The target is the molecular chaperone TorD from Pseudomonadota: MNTMTVTLADVAEWLSAQFLAPPDAAMVEAARSVRGQLLLAQMGALLDRPDEMGRLRSLLSADAVPVVVQGLQRSHVALFEGIFRNRSVAPYASVWDGTGRLFGPAVERMQRLLHDLDIRLDEGFHEPPDHLGVQLLALAEALRQPQAARVARVLDELAWTERFAAALGRLDGDGYFGVAARLLPPLLERAGQAVQQAALAQQDAQRAIVCTPGQVQQDASALPACDMQAQVA

The starting binder is a nanobody: QVQLVETGGGLVQPGGSLRLSCTASGFTLSTYSMTWYRQAPGKQRELVAVIWPLFESTNYTDSVRGRFTISRDNTKNMVYLQMNSLKPEDTAVYYCNVLLRSSWGQGTQVTVSS

A model of the two together, with the target as the first chain:
């Protein structure tokens, strides 16, 4: 009866957590449970990536929980916190926007976007606004608070992640974070489809409202301007 | 309208325990990252604990790790913070919130007397 349906926002928030910090024992234990397996399968189906999700499920079940957790912690540090660029992949938009340095223009754009979403990074949160995890939380927020126009802004700020995912895949292969990153392109694609659907619905509603005598219409046909509502119903 | 109401604060001796509760209304908390923050007098608000959705993984600021436990009860739409081995430096107003959101309730005062 009480079946929870996974949404794109849920996937974005889950992926955010994976890149902000390595999965802990509670997450690994939960993922092994019947409910956890169903949730992971739903995420894979939602993104049309059942093979990638199957690989993540296999990795989370590969050994005793403490061994899996320790391996994920080591991998996370090595991949995202290393100082050797040939062995790590920086999860910050500024690094990928052409400068190769932290604290680029993406930071300022994200500060404005987070402000518009009513999201504030506290002192206890040590990642800059252009960190992948922060951008994915912004995406989740935008998807949950029917702010379709702001979803497009967040998707623009995430455009670098296709290159990030490719680079991480070359370095980590079928490892946990390499596979998790392969979920980013389909997530962004599906979020973009949701924006397109919301924009079409808003356009149809606006046509119904704007059908007022004497108003300049953006249409090529004067007659449909007052009847556009009938085609949407 | 999202509303979060914190309860369970009070006066406690060092080494004591308290359990804070956060009741959510206007949304279903099971799909959001939920947090506890605290603000001591004259200091900036700091993140104390987070619990993520779906798999309920948790994280803590270093000063409370091993002493504090965040949990939730999705059937009651509530989040909890179990605080053990309390120290005077834990004295603060405690707030629950959705991760990274800036809208705050009134919080609940925790005072650990030295």
């Amino acid at each position: 009866m009480n079946t929870m349906t996974v949404t794109l926002a849920d996937v974005a928030e889950w992926l955010s957590a994976q890149f902000l910090a390595p999965p802990d024992a509670a997450m690994v234990e939960a993922a092994r449970s019947v409910r956890g397996q169903l949730l992971l399968a739903q995420m894979g189906a939602l993104l049309d990536r059942p093979d990638e999700m199957g690989r993540l499920r296999s990795l989370l079940s590969a050994d005793a929980v403490p061994v899996v957790v320790q391996g994920l912690q080591r991998s996370h540090v090595a991949l995202f916190e290393g100082i050797f660029r040939n062995r790590s992949v920086a999860p910050y938009a500024s690094v990928w926007d052409g400068t190769g340095r932290l604290f680029g223009p993406a930071v300022e754009r994200m500060q404005r976007l987070l402000h518009d979403l009513d999201i504030r990074l506290d002192e206890g949160f040590h990642e800059p606004p252009d960190h992948l995890g922060v951008q994915l939380l912004a995406l989740a927020e935008a998807l949950r608070q029917p702010q379709a126009a702001r979803v497009a802004r967040v998707l623009d700020e995430l455009a670098w992640t296709e290159r990030f995912a490719a680079a991480l895949g070359r370095l980590d292969g079928d490892g946990y974070f390499g596979v998790a990153a392969r979920l980013l392109p389909p997530l962004l694609e599906r979020a973009g489809q949701a924006v397109q659907q919301a924009a079409l619905a808003q356009q149809d509603a606006q046509r119904a409202i704007v059908c007022t005598p004497g108003q300049v219409q953006q249409d090529a046909s004067a007659l449909p301007a007052c009847d556009m509502q009938a085609q949407v119903a | 309208q999202v509303q979060l109401v914190e309860t369970g604060g009070g006066l406690v001796q060092p080494g004591g325990s308290l359990r804070l509760s956060c009741t959510a209304s206007g949304f279903t908390l099971s799909t959001y990252s939920m947090t506890w923050y605290r603000q001591a007098p004259g200091k900036q608000r700091e993140l104390v604990a987070v619990i993520w959705p779906l798999f309920e993984s948790t994280n803590y600021t270093d000063s409370v790790r091993g002493r504090f436990t965040i949990s939730r009860d999705n059937t009651k739409n509530m989040v909890y913070l179990q605080m053990n081995s309390l120290k005077p430096e834990d004295t603060a107003v405690y707030y629950c919130n959705v991760l990274l959101r800036s809208s705050w309730g009134q919080g609940t005062q925790v005072t650990v007397s030295s």

The site spans TorD helices bearing Trp14, Leu39, Leu137 and Glu141, along with a loop running through Asp118 to Phe125. All structures and binding changes here are computed predictions, not observations. Residues are numbered sequentially along each chain, without an antibody numbering scheme. Edits are always in the binder, and each design is compared with the working design, the best so far.

Q: What happens when Tyr32 goes to Glu and Leu54 to Gln?

A: The design ranks lower and is set aside. In the starting binder, Tyr32 in CDR1 rests against TorD's Arg144, and Leu54 in CDR2 against its Met4, Asp10 and Leu39. More polar replacements may weaken this packing, but the model cannot place the variant reliably.

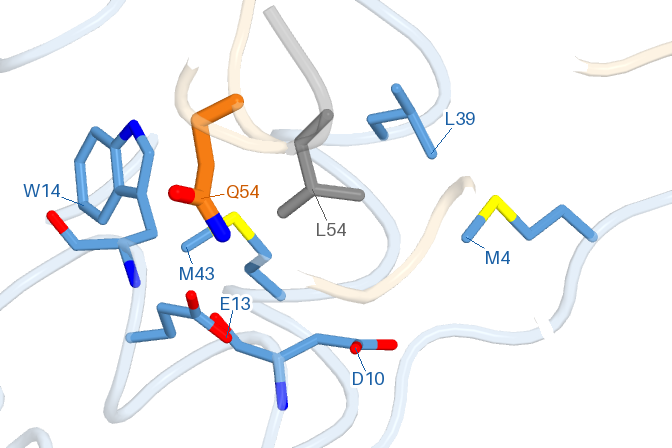
Leu54 to Gln is overlaid on the earlier pose near Met4, Asp10 and Leu39, with the old side chain gray, the new one orange and target residues blue. Dashes in these pictures mark polar contacts in a single prediction; the discussion ignores those that don't recur across predictions.

Q: How does Trp52 to Arg with Leu100 to Tyr fare?

A: It ranks higher and becomes the working design. In CDR2, position 52 moves from TorD's Ala17 to Met27. In CDR3, Tyr100 keeps leucine's contacts with target Leu121 and Leu137 and trades Ile119 for Phe125. An aromatic ring plausibly suits this hydrophobic patch, though either edit could contribute.

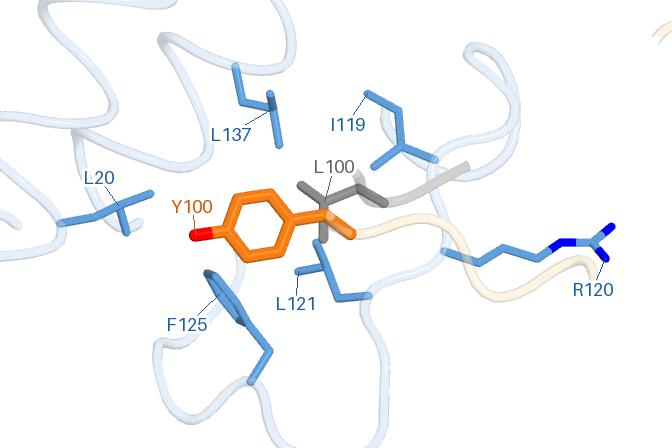
Leu100 to Tyr is shown with target Ile119, Leu121, Phe125 and Leu137.

Q: What does Phe55 to Tyr do?

A: It is predicted to impair binding severely and is dropped. Phe55 in CDR2 sits among TorD's Trp14, Ala30, Ala31, Gly36, Leu39, Leu40 and Met43. This nonpolar pocket probably has neither room nor a partner for a hydroxyl, although the variant yields no dependable pose to check.

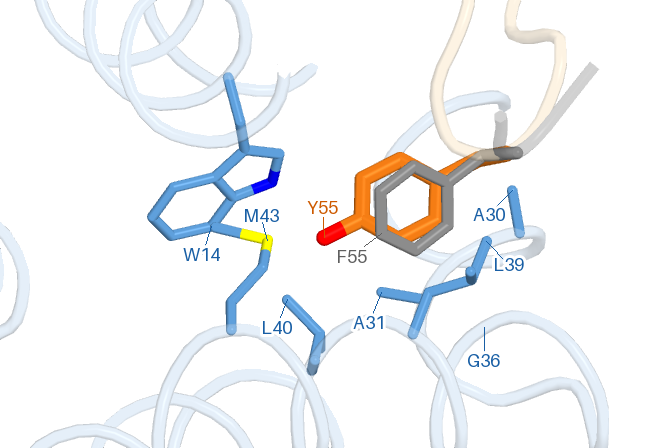
Phe55 to Tyr is shown with target Trp14, Ala30, Leu39 and Leu40.

Q: And Ser57 to Thr?

A: This design ranks higher, so Thr57 is carried forward. Both versions of this CDR2 residue touch TorD's Ala26 and Met27, and the added methyl may fit them more snugly. Elsewhere, Tyr100 gains contact with target Asp122, while Asn59 loses a hydrogen bond to target Asp24.

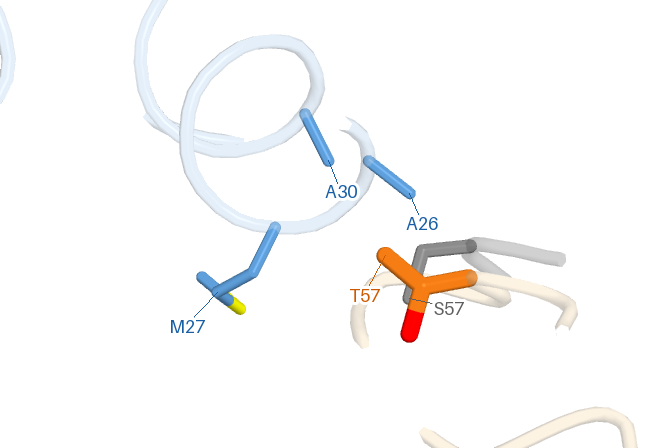
Ser57 to Thr is shown with target Ala26, Met27 and Ala30.

Q: What follows from Tyr32 to Val with Tyr100 to Asp?

A: The pair ranks far lower and is discarded. It removes one ring from TorD's Arg144 and another from its Leu121, Phe125 and Leu137. Burying aspartate in that oily patch would likely be costly, but the binder's placement is too uncertain to confirm this.

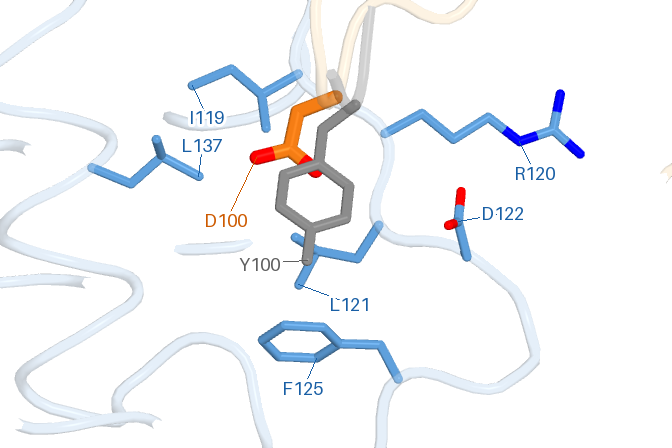
Tyr100 to Asp is overlaid on the earlier pose near target Leu121, Phe125 and Leu137.

Q: How about Asn59 to Lys with Ser102 to Asn?

A: The edits are predicted to impair binding greatly, and neither stays. Lys59, like the asparagine, only grazes TorD's Asp24. In CDR3, Asn102 still touches target Arg120, but serine's hydrogen bond to Asp118 gives way to one between backbones. Framework Tyr37 also loses its packing on target Asp122. These modest changes do not readily explain so large a drop.

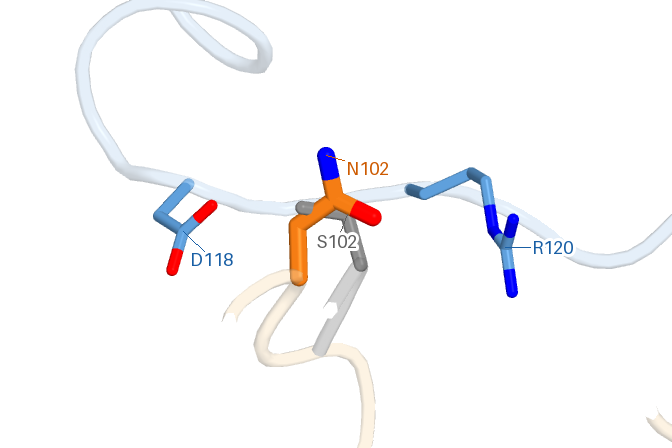
Ser102 to Asn is shown with target Asp118 and Arg120.

Q: Where does Leu54 to Ser with Tyr100 to Trp rank?

A: Far lower, so the working design stands. Serine may be too small to replace leucine against TorD's Asp10 and Leu39, and tryptophan too bulky for tyrosine's place by Phe125 and Leu137. Without a trustworthy pose, both ideas remain conjecture.

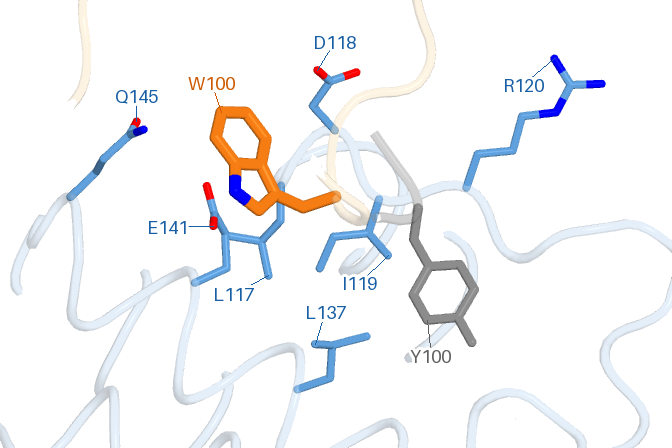
Tyr100 to Trp is overlaid on the earlier pose near target Ile119, Arg120 and Leu137.

Q: What comes of Pro53 to Lys with Ser103 to Gly?

A: The design ranks higher, and both edits are kept. Pro53 in CDR2 lay against TorD's Glu13, whereas Lys53 forms a salt bridge with Asp10, and the binder's Arg52 now pairs with Glu13. Matching these acidic residues may outweigh the backbone hydrogen bonds lost to target Arg35 and Arg144. Position 103 goes from brushing target Asp118 to having no lasting contact.

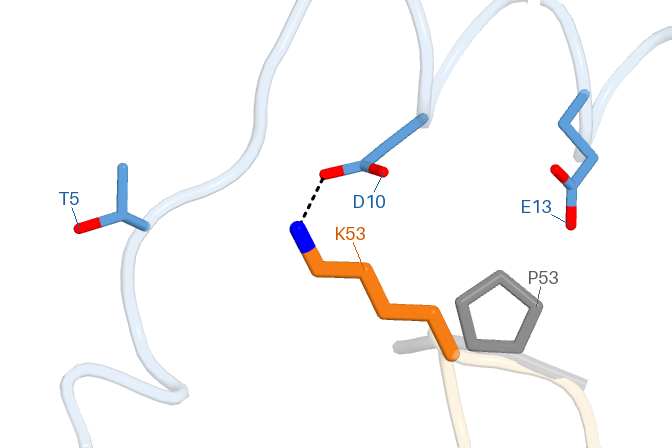
Pro53 to Lys is shown with target Thr5, Asp10 and Glu13.

Q: What is the effect of Ser33 to Thr with Phe55 to Met?

A: It ranks lower and is not adopted. Thr33 in CDR1 preserves serine's hydrogen bond to TorD's Glu13. Met55 stays in the pocket but loses target Trp14, Met27 and Leu39, suggesting that a slender chain fills it less well than a ring.

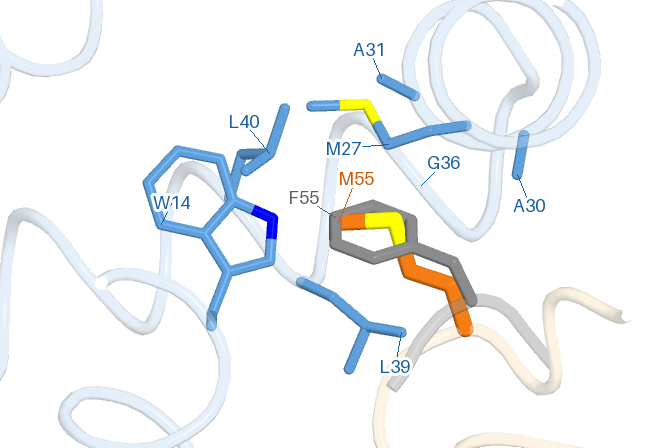
Phe55 to Met is shown with target Trp14, Met27, Leu39 and Leu40.

Q: How does Thr57 to Leu with Arg101 to Trp compare?

A: It ranks much lower, and both edits are dropped. Leu57 reaches TorD's Met27 as well as Ala26. In CDR3, Trp101 touches and hydrogen-bonds to target Glu141 but cannot form arginine's salt bridge. The lost charge is a likely cause, though leucine's bulk may also matter.

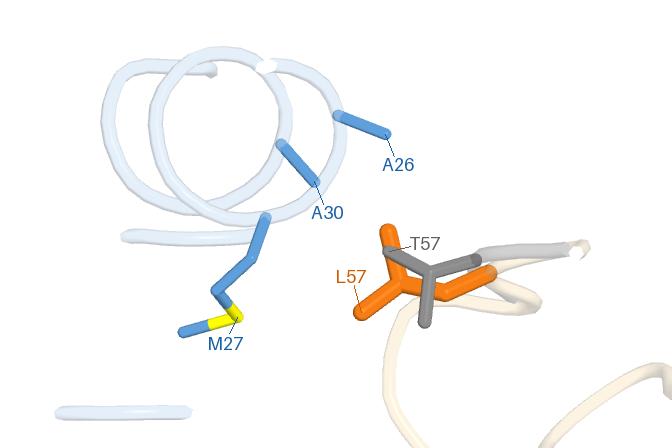
Thr57 to Leu is shown with target Ala26, Met27 and Ala30.

Q: What about Thr57 to Ser with Tyr100 to Leu?

A: Restoring these starting residues is predicted to impair binding sharply, so the working design is unchanged. Ser57 loses steady contact with TorD's Ala26. Leu100 keeps the backbone hydrogen bond to target Arg120 but touches Ile119 instead of Phe125, which fits the idea that the ring's reach matters.

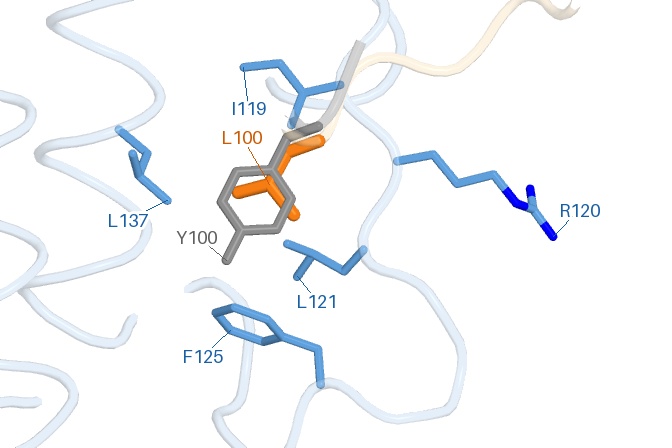
Tyr100 to Leu is shown with target Ile119, Arg120, Phe125 and Leu137.

Q: What happens with Lys53 to Ala and Thr57 to Ser?

A: This pair is predicted to improve binding and becomes the working design. Ala53 gives up the salt bridge to TorD's Asp10 and only skims Glu13, while Ser57 touches Ala26 and Met27. The pose shifts: Tyr32 gains a hydrogen bond to target Glu141, and Thr31 regains its backbone bond to Arg144. Smaller side chains may let CDR1 settle closer. Serine's acceptance here also points to Leu100 as the previous design's main problem.

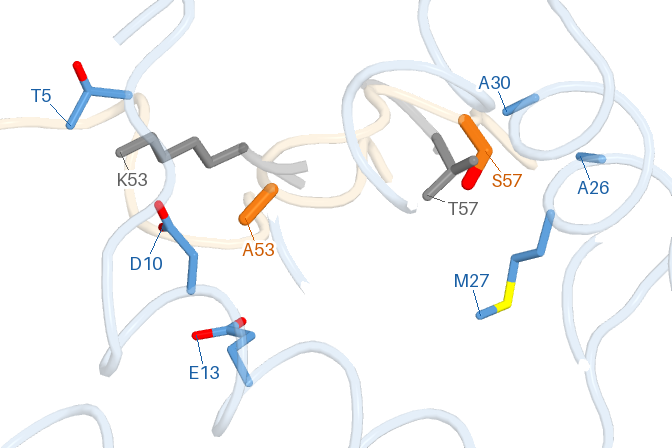
Lys53 to Ala and Thr57 to Ser are shown with target Asp10, Glu13, Ala26 and Met27.

Q: How does Thr31 to Gly with Arg101 to Ser turn out?

A: It ranks far lower and is set aside. Gly31 retains the backbone hydrogen bond to TorD's Arg144. Ser101 loses arginine's packing on target Ile119 and its salt bridge to Glu141, and merely brushes Arg120 and Asp122, making it the likelier cause.

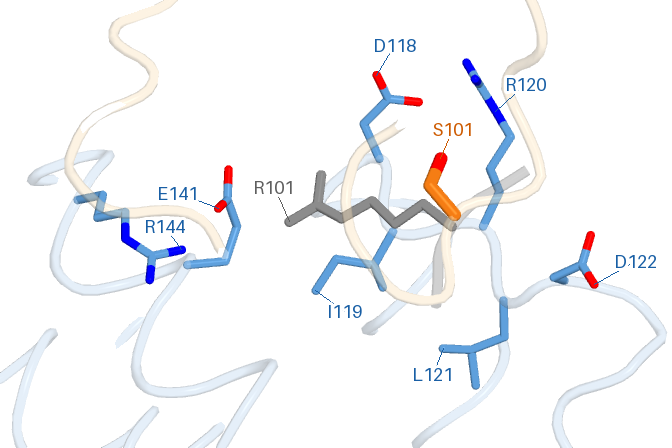
Arg101 to Ser is shown with target Ile119, Glu141 and Arg144.

Q: What results from Arg52 to Gln with Leu54 to Phe?

A: A much lower rank, and neither edit is kept. Gln52 rests on TorD's Met27, which arginine hardly touched. Phe54 adds target Met43 to leucine's contacts with Val6, Asp10 and Leu39, but neighboring Phe55 loses target Ala30 and Ala31. The larger residue may push Phe55 partly out of its pocket.

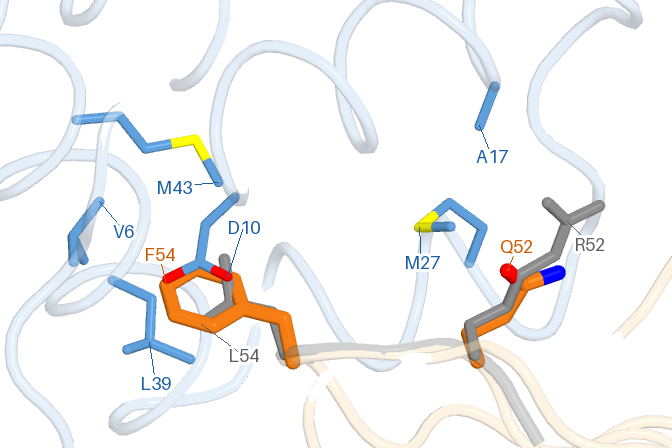
Leu54 to Phe and Arg52 to Gln are shown with target Val6, Met27, Leu39 and Met43.

Q: What does Arg101 to Asn do?

A: It is predicted to impair binding severely, so arginine stays. The variant has no reliable pose, but a short, neutral side chain cannot make the salt bridge to TorD's Glu141. This lone edit shows the model valuing Arg101 despite the like charge of target Arg144 nearby.

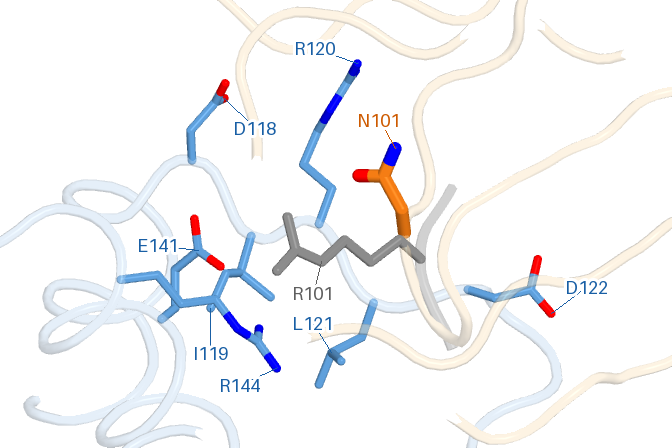
Arg101 to Asn is overlaid on the earlier pose near target Ile119, Glu141 and Arg144.

Q: And Gly103 to Ser?

A: It ranks about the same, and glycine is retained. Gly103 scarcely meets TorD's Arg120, and serine has no steady target contact. This indifference suggests that the earlier gain from Lys53 with Gly103 owed more to the lysine.

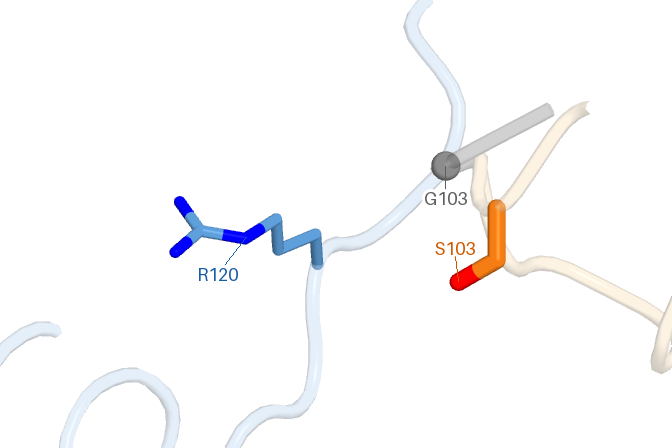
Gly103 to Ser is shown with target Arg120.

The best design overall carries Trp52 to Arg, Pro53 to Ala, Leu100 to Tyr and Ser103 to Gly. It ranks far higher than the start, and its interface is predicted with confidence.

Its sequence is: QVQLVETGGGLVQPGGSLRLSCTASGFTLSTYSMTWYRQAPGKQRELVAVIRALFESTNYTDSVRGRFTISRDNTKNMVYLQMNSLKPEDTAVYYCNVLYRSGWGQGTQVTVSS

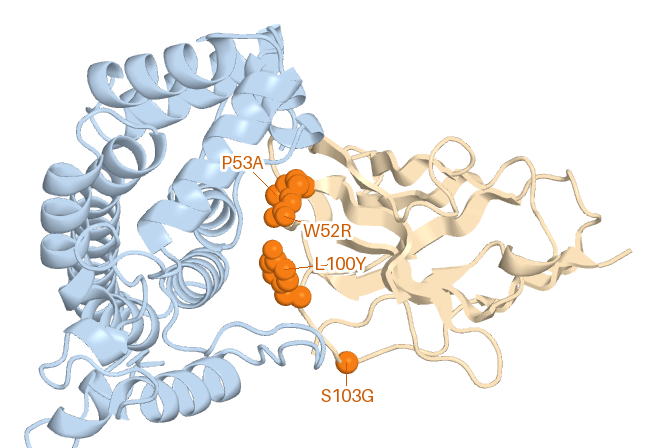
The final complex shows TorD in pale blue and the binder in pale orange, with side chains that differ from the start as orange spheres.

Against TorD, the predictions favor a binder built around Phe55, Tyr100 and Arg101. Position 55 calls for a plain aromatic ring in the pocket lined by target Trp14, Leu39 and Leu40. Position 100 suits tyrosine against target Leu20, Phe125 and Leu137, and position 101 a long, positive side chain reaching target Glu141. In support, Leu54 covers target Val6 and Leu39, Tyr32 meets Glu141 and Arg144, and Ser33 and Ser102 hydrogen-bond to Glu13 and Arg120 respectively. Small residues serve at 53 and 57, while glycine and serine do equally well at 103.

The predictions most clearly argue against adding a hydroxyl to Phe55 or removing the charge at 101. Designs that replace Tyr32, Leu54 or Tyr100, or put methionine at 55, also rank lower, though each carries a second edit that may share the blame.